Nanobody substitutions against a Fido domain protein

An arginine stands out from a largely hydrophobic, helical patch on the target, a Fido domain-containing protein from Coriobacteriia. The binder is a nanobody directed at this patch. Nothing here is measured in the laboratory: both structures and outcomes are computational predictions.

Target sequence: MMAATRQSARPFPPLMLDDASSLEAMAGAVMRLHNTLLTIGRCYTTDAAGDRAMLELGRIESVLAGAFCTIYGQSPAYRFTDIFDQVVYVAKHMVKDHIFEDGNKRTSLVFALSVLRFASTPVVLSDSPEPKDNQYYAWIQDLVARRRTLDDLANELRCHCIVSSDDASHV

Starting nanobody: QVQLVESGGGLVQPRGSLRLSCAASGFPLFFLDVSWYRQAPGKEREMVSTILWLDGSTNYSDSVKGRFTISRDNAKNTVYLHMNSLKPEDTAVYYCNARGLRTNPWGQGTQVTVSS

A model of the two together, with the target as the first chain:
Amino acid sequence: MMAATRQSARPFPPLMLDDASSLEAMAGAVMRLHNTLLTIGRCYTTDAAGDRAMLELGRIESVLAGAFCTIYGQSPAYRFTDIFDQVVYVAKHMVKDHIFEDGNKRTSLVFALSVLRFASTPVVLSDSPEPKDNQYYAWIQDLVARRRTLDDLANELRCHCIVSSDDASHV
Amino acid sequence: QVQLVESGGGLVQPRGSLRLSCAASGFPLFFLDVSWYRQAPGKEREMVSTILWLDGSTNYSDSVKGRFTISRDNAKNTVYLHMNSLKPEDTAVYYCNARGLRTNPWGQGTQVTVSS
């Protein structure tokens, strides 16, 4: 329990979810999220769920394994400073791999934010109807266009987390 | 591998309360849509309540709305059904179901009996 871990725990540790069922659950969640965003965005796909859905799931599972599994004996705690670094990795690779025909940026962003909610470290950015004032839009655009470093993007998430690091060390 | 286990059923008096638990092993429920269903003897299984993974939004059947509350505890990997103001017509086996895996697993059920 996070409230009970005060000594050697870092404030916002990366997640480790390295079993097959956890990866399947997360990958399915990404697929369902993407389908939801396509429906809201009025996008239409005519492709059957068969072979393309399997390919998309495989690519999603590869990204998720890179983020949440032990790789060559190194857990996520060895590869990421904290969960914010970890979700930047997830968002970057989901966008970079062009998993879907459309909606990769929105799907990547929303899923990254959902991982933060799962870990009890929710982030709330300014959500303006004007794109120039919308921090979510800027965050994902800067990630894709490489206008900010990955550290800068992780720091923005840290600065807007509604759970302080002081609370994580308290008991 | 993937298991859902319901618990918390029992015999209760009318207007009483119970809390059912649906605990998962082998995967985090957070990323799945979870529903409670119930089946009374001689009747078809019916939806009671659902909690959606993405935003935590909830739905209830008309027969339980205002009396039952579904909730999720991520730390315990458990979904609850808080049942208040119980009536004899709530007597049934209650099942949880998780959607978003290939199998979409069900639990084995927990009996709720509301006696007169």
């Amino acid at each position: 329990m996070m409230a009970a871990t005060r000594q050697s725990a870092r404030p916002f540790p990366p997640l480790m979810l390295d079993d097959a069922s956890s990866l399947e659950a997360m990958a399915g969640a990404v697929m369902r999220l993407h389908n939801t965003l396509l429906t809201i965005g009025r996008c239409y796909t005519t492709d059957a769920a068969g072979d393309r859905a399997m390919l998309e799931l495989g690519r999603i599972e590869s990204v998720l394994a890179g983020a949440f599994c032990t790789i060559y004996g190194q857990s996520p705690a060895y590869r990421f400073t904290d969960i914010f670094d970890q979700v930047v990795y997830v968002a970057k690779h989901m966008v970079k791999d062009h998993i879907f025909e459309d909606g990769n940026k929105r799907t990547s962003l929303v899923f990254a934010l959902s991982v933060l909610r799962f870990a009890s470290t929710p982030v709330v950015l300014s959500d303006s109807p004007e794109p120039k004032d919308n921090q979510y839009y800027a965050w994902i655009q800067d990630l894709v266009a490489r206008r900010r470093t990955l550290d800068d993007l992780a720091n923005e998430l840290r600065c807007h987390c509604i759970v302080s690091s002081d609370d994580a060390s308290h008991v | 591998q993937v298991q859902l286990v319901e618990s918390g059923g029992g015999l209760v008096q009318p207007r009483g309360s119970l809390r059912l638990s649906c605990a998962a092993s082998g995967f985090p429920l957070f990323f799945l849509d979870v529903s409670w269903y119930r089946q009374a003897p001689g009747k078809e299984r019916e939806m009671v309540s659902t909690i959606l993974w993405l935003d935590g939004s909830t739905n209830y059947s008309d027969s339980v709305k205002g009396r039952f509350t579904i909730s999720r505890d991520n730390a315990k990997n458990t979904v609850y059904l808080h049942m208040n103001s119980l009536k004899p017509e709530d007597t049934a086996v209650y099942y949880c179901n998780a959607r978003g895996l290939r199998t979409n697993p069900w639990g084995q059920g927990t009996q709720v009996t509301v006696s007169s």

Numbering runs sequentially along each chain, without an antibody scheme. The binder's CDR1 covers the target's Ala25, Ala29, Phe111 and Phe118, CDR2 reaches Leu33, and CDR3 lies by Glu24 and that arginine, Arg32. Each step is compared with the parent, the best design so far.

The first substitution, R99E in CDR3, is predicted to be strongly deleterious. The binder's Arg99 only grazes the target's Arg32, yet with glutamate the complex cannot be modelled reliably. So slight a contact does not explain the loss.

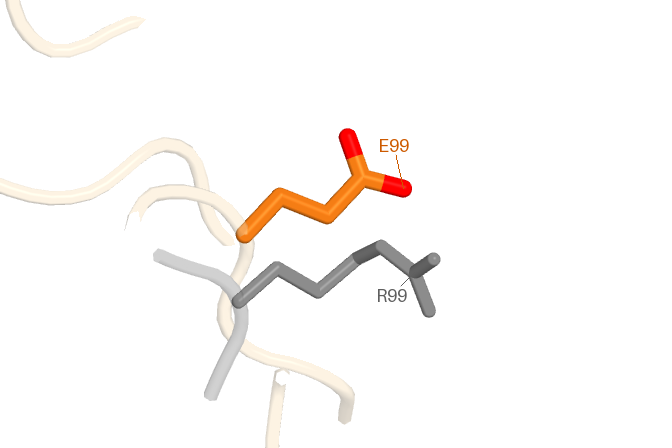
Close-up of R99E, with the old side chain gray and the new one orange; target residues, blue elsewhere, are too distant to be drawn. Each close-up shows one of several predicted models, with close polar atoms joined by dashes; a bond that most other predictions lack is treated as absent in the text.

F30L in CDR1 is expected to reduce affinity sharply. Phe30 rests against the target's Ser114, Arg117 and Phe118, whereas the leucine variant has no dependable placement. A flat aromatic ring probably covers this surface better than a smaller, branched side chain.

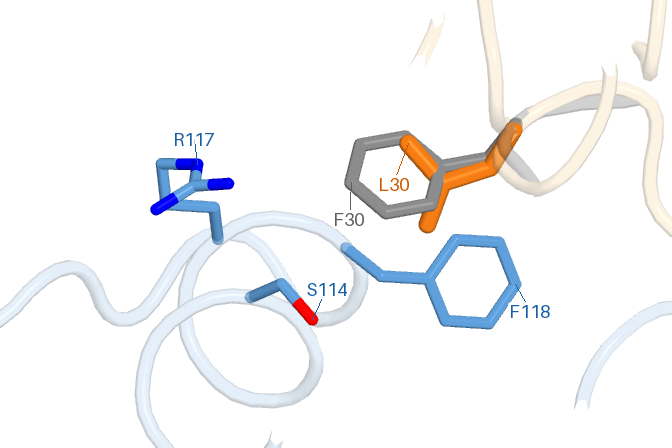
F30L laid onto the parent's pose, with target Ser114, Arg117 and Phe118.

Combining F27N and P28L in CDR1 with R99D gives much lower predicted affinity. In the parent, Phe27 contacts the target's Ser21, and Pro28 contacts Ser22 and Phe118. The variant's binding mode is uncertain, and no single substitution can be blamed.

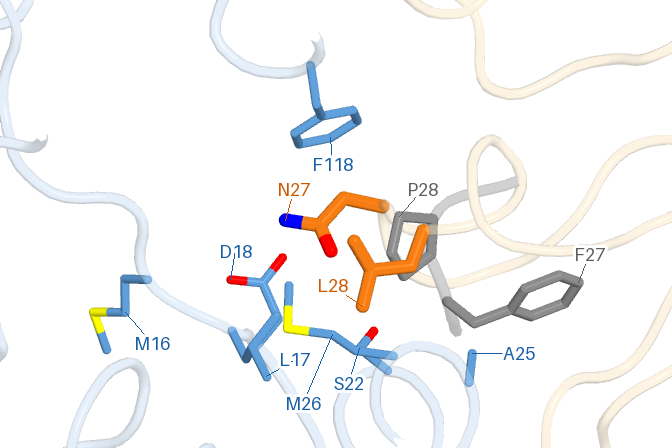
P28L and F27N, with target residues including Leu17, Ser22 and Phe118.

R99S is expected to hurt badly. Serine replaces the arginine that brushes the target's Arg32, and no trustworthy complex emerges. Since serine is uncharged, the trouble at this position seems to go beyond adding a negative charge. Arg99 may support the shape of the binder's own loops.

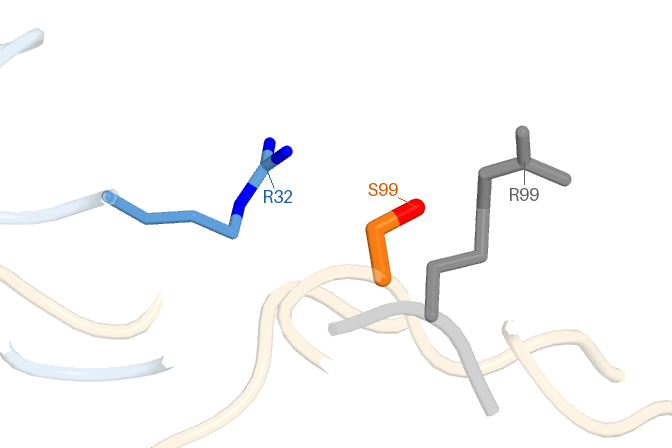
R99S beside target Arg32.

F27Y is predicted to reduce affinity greatly. Tyrosine adds only a hydroxyl to the ring that lies against the target's Ser21, but the docking becomes unreliable. The spot may lack room for a longer side chain, or a partner for its polar tip.

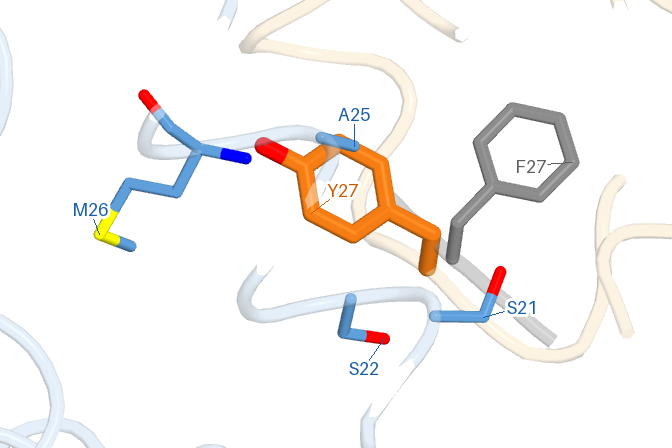
F27Y with target Ser21, Ser22, Ala25 and Met26.

F27L is predicted to be beneficial. Leucine keeps the contact with the target's Ser21 and adds no new partner. Together with the tyrosine result, this suggests that a compact, nonpolar side chain fits more comfortably here. This variant becomes the parent.

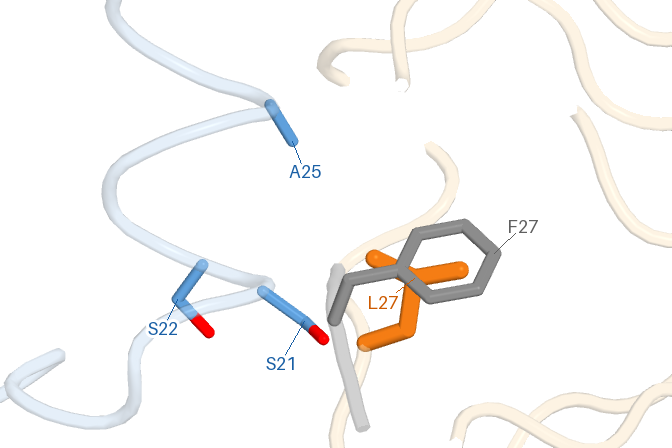
F27L with target Ser21, Ser22 and Ala25.

With W53L in CDR2, predicted affinity is far lower. Trp53 lies across the target's Ala29 and Ser114, and leucine leaves the binder without a convincing orientation. These small target residues plausibly leave a hollow that a broad ring fills better.

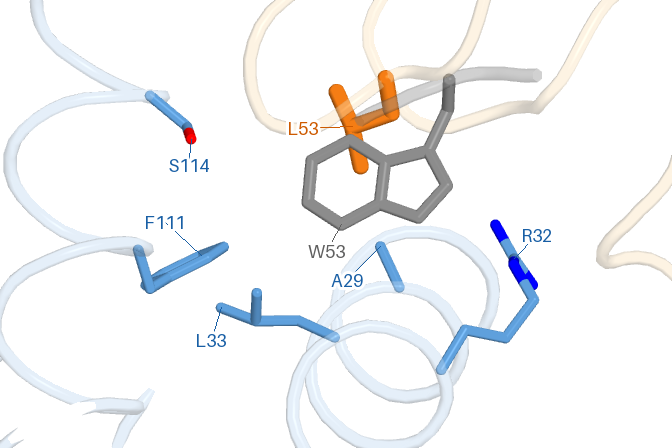
W53L with target Ala29, Arg32, Leu33, Phe111 and Ser114.

P28T is predicted to be neutral. Like proline, threonine touches the target's Phe118, and it now hydrogen bonds to Ser22 through both backbone and side chain. The binder's Arg102 also gains packing against the target's Glu24 and a salt bridge to Glu61. The new polar contacts may merely repay the cost of displacing water, and Pro28 stays.

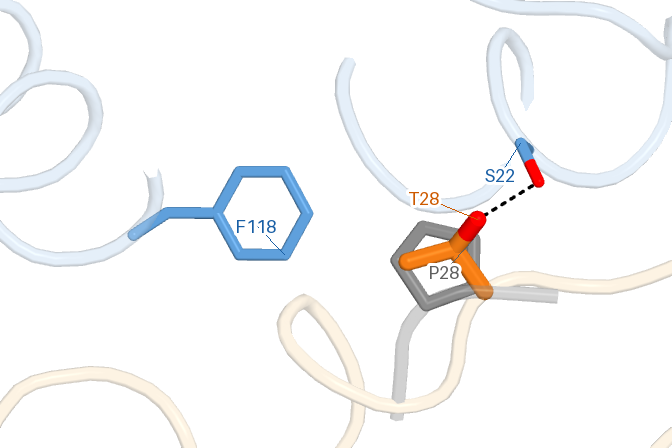
P28T with target Ser22 and Phe118.

P28L on its own is expected to enhance affinity. Leucine retains the target's Ser22 and Phe118, adds a backbone hydrogen bond to Ser22, and reaches Leu17 in a loop. The binder's framework residue Asn74 now meets Phe118, although Phe31 loses touch with it and the binder's Asp33 loses a salt bridge to the target's Arg32.

Threonine also makes the backbone bond, so leucine's longer hydrophobic reach is the likelier advantage. P28L joins F27L in the parent, showing that a substitution from an unfavorable combination can still be useful.

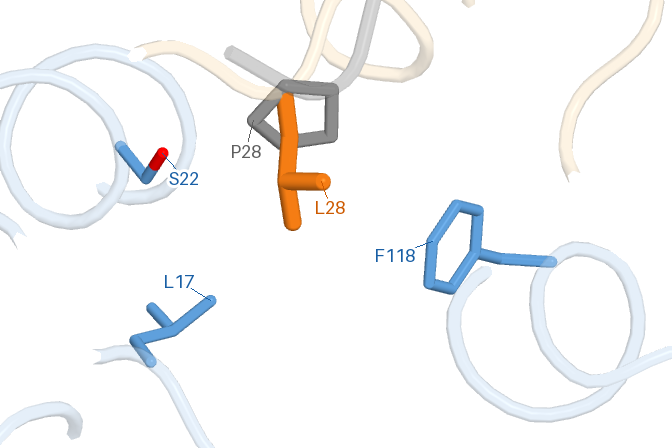
P28L with target Leu17, Ser22 and Phe118.

Together, L27W and L32Y in CDR1 and G100V in CDR3 are predicted to be highly deleterious. In the parent, the binder's Leu27 and Leu32 contact the target's Ser21 and Ala25, and the Gly100 backbone hydrogen bonds to Arg32. The variant yields no credible arrangement. Every replacement is bulkier, so crowding is plausible, but their effects cannot be separated.

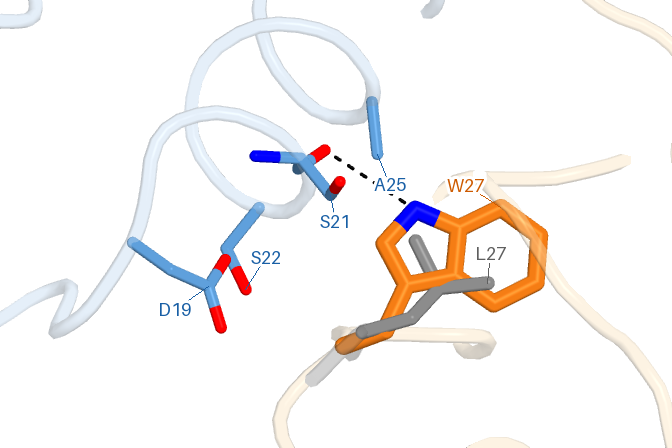
L27W with target Asp19, Ser21, Ser22 and Ala25.

W53F leaves predicted affinity about the same. Phenylalanine keeps tryptophan's contacts with the target's Ala29 and Ser114. The binder's Phe31 regains Phe118 and its Asp33 regains the salt bridge to Arg32, while Gly100 loses its bond to that arginine. Given the leucine result, an aromatic ring seems to matter more than its exact size. The parent keeps Trp53.

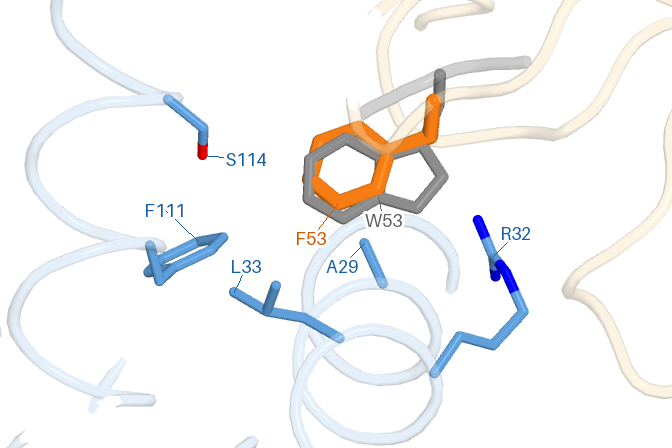
W53F with target Ala29, Arg32, Leu33, Phe111 and Ser114.

L32A is expected to hurt. The binder's Leu32 covers the target's Ala25, whereas alanine only skims the target's Arg32. The binder's Phe31, Asp33 and Gly100 shift contacts just as in the neutral W53F step, so the lost packing on Ala25 is the probable cause.

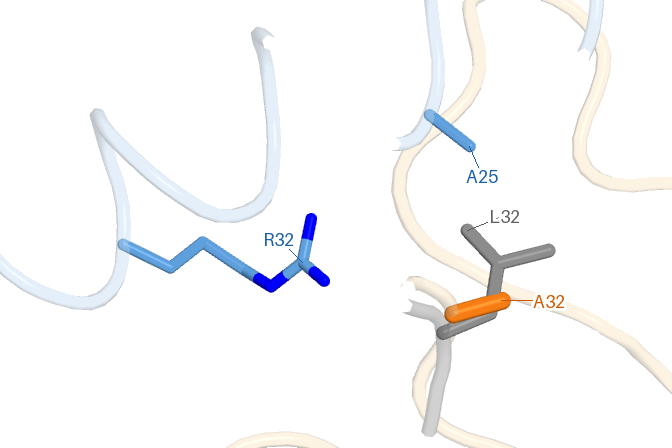
L32A with target Ala25 and Arg32.

G26L in CDR1 lowers predicted affinity markedly. Glycine and leucine alike make only glancing contact with the target's Asp19, Ser21 and Ser22, so the contacts offer no explanation. The loop may need a backbone conformation that glycine adopts more easily.

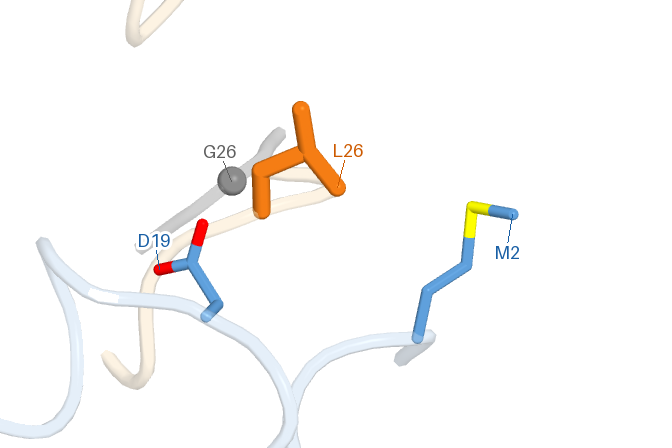
G26L with target Met2 and Asp19.

R102N in CDR3 is predicted to be severely deleterious. Arg102 makes a backbone hydrogen bond to the target's Glu24, while the asparagine variant cannot be placed with confidence. Asparagine could in principle keep that bond, so arginine's length or its positive charge near the acidic Glu24 may be what counts.

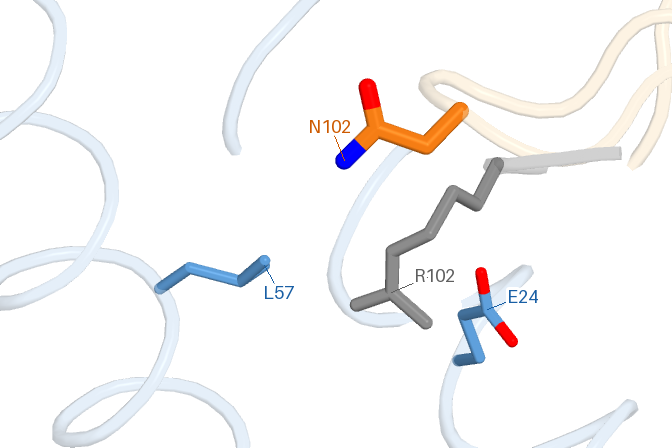
R102N laid onto the parent's pose, with target Glu24 and Leu57.

Combining W53F and L54I in CDR2 with L101I in CDR3 is expected to help. Phe53 adds the target's Phe111 to Ala29 and Ser114. Ile54 keeps Leu33 and gains Thr36, but gives up a backbone hydrogen bond to Arg117. Ile101 contacts Glu24 and Ala25, as leucine does.

Elsewhere, the binder's Phe30 gains contact with Ser114, Phe31 regains Phe118, and Asp33 pairs with Arg32 again, while the Gly100 bond is lost. Closer hydrophobic packing may explain the gain. W53F alone is neutral and neither isoleucine is tested separately, so the credit belongs to the set, which is carried forward.

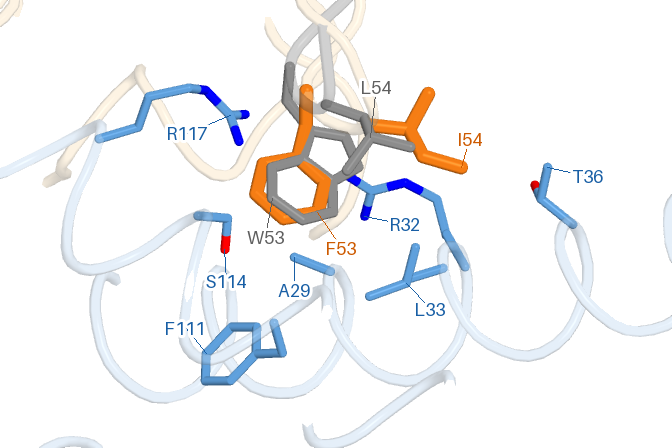
W53F and L54I, with target residues including Ala29, Leu33, Thr36, Phe111 and Ser114.

The best design carries F27L, P28L, W53F, L54I and L101I. Its interface is modelled with confidence, and its predicted affinity is far higher than that of the starting nanobody.

Final nanobody: QVQLVESGGGLVQPRGSLRLSCAASGLLLFFLDVSWYRQAPGKEREMVSTILFIDGSTNYSDSVKGRFTISRDNAKNTVYLHMNSLKPEDTAVYYCNARGIRTNPWGQGTQVTVSS

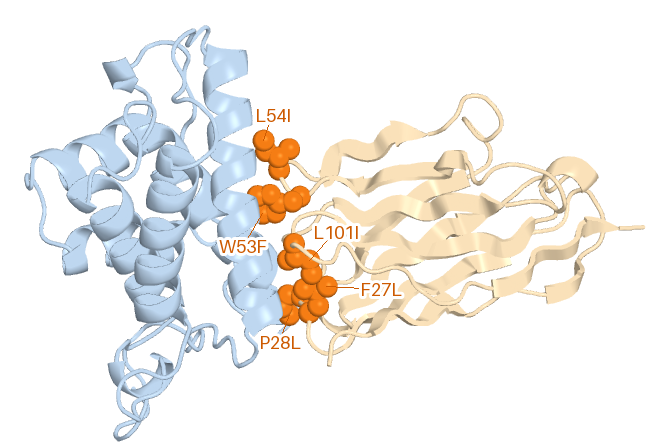
The whole final complex, with the target pale blue, the binder pale orange and side chains that differ from the start as orange spheres.

For this target, the predictions favor an aromatic core edged with aliphatic side chains. The binder's Phe30, Phe31 and a ring at position 53 cover the target's helical face around Ala29, Phe111, Ser114 and Phe118, although Phe31 is never varied. Leucines suit binder positions 27, 28 and 32, meeting the target's Ser21, Leu17 and Ala25, respectively. Isoleucines at 54 and 101 fit by the target's Leu33 and Ala25 as part of the favored combination. The main polar links join the target's Arg32 to the binder's Asp33 and Phe31 backbone, and the target's Glu24 to Arg102.

The predictions argue against leucine in place of the rings at binder positions 30 and 53, tyrosine at 27 and alanine at 32. They also favor keeping Gly26, Arg99 and Arg102, whose modest contacts understate the predicted cost of replacing them.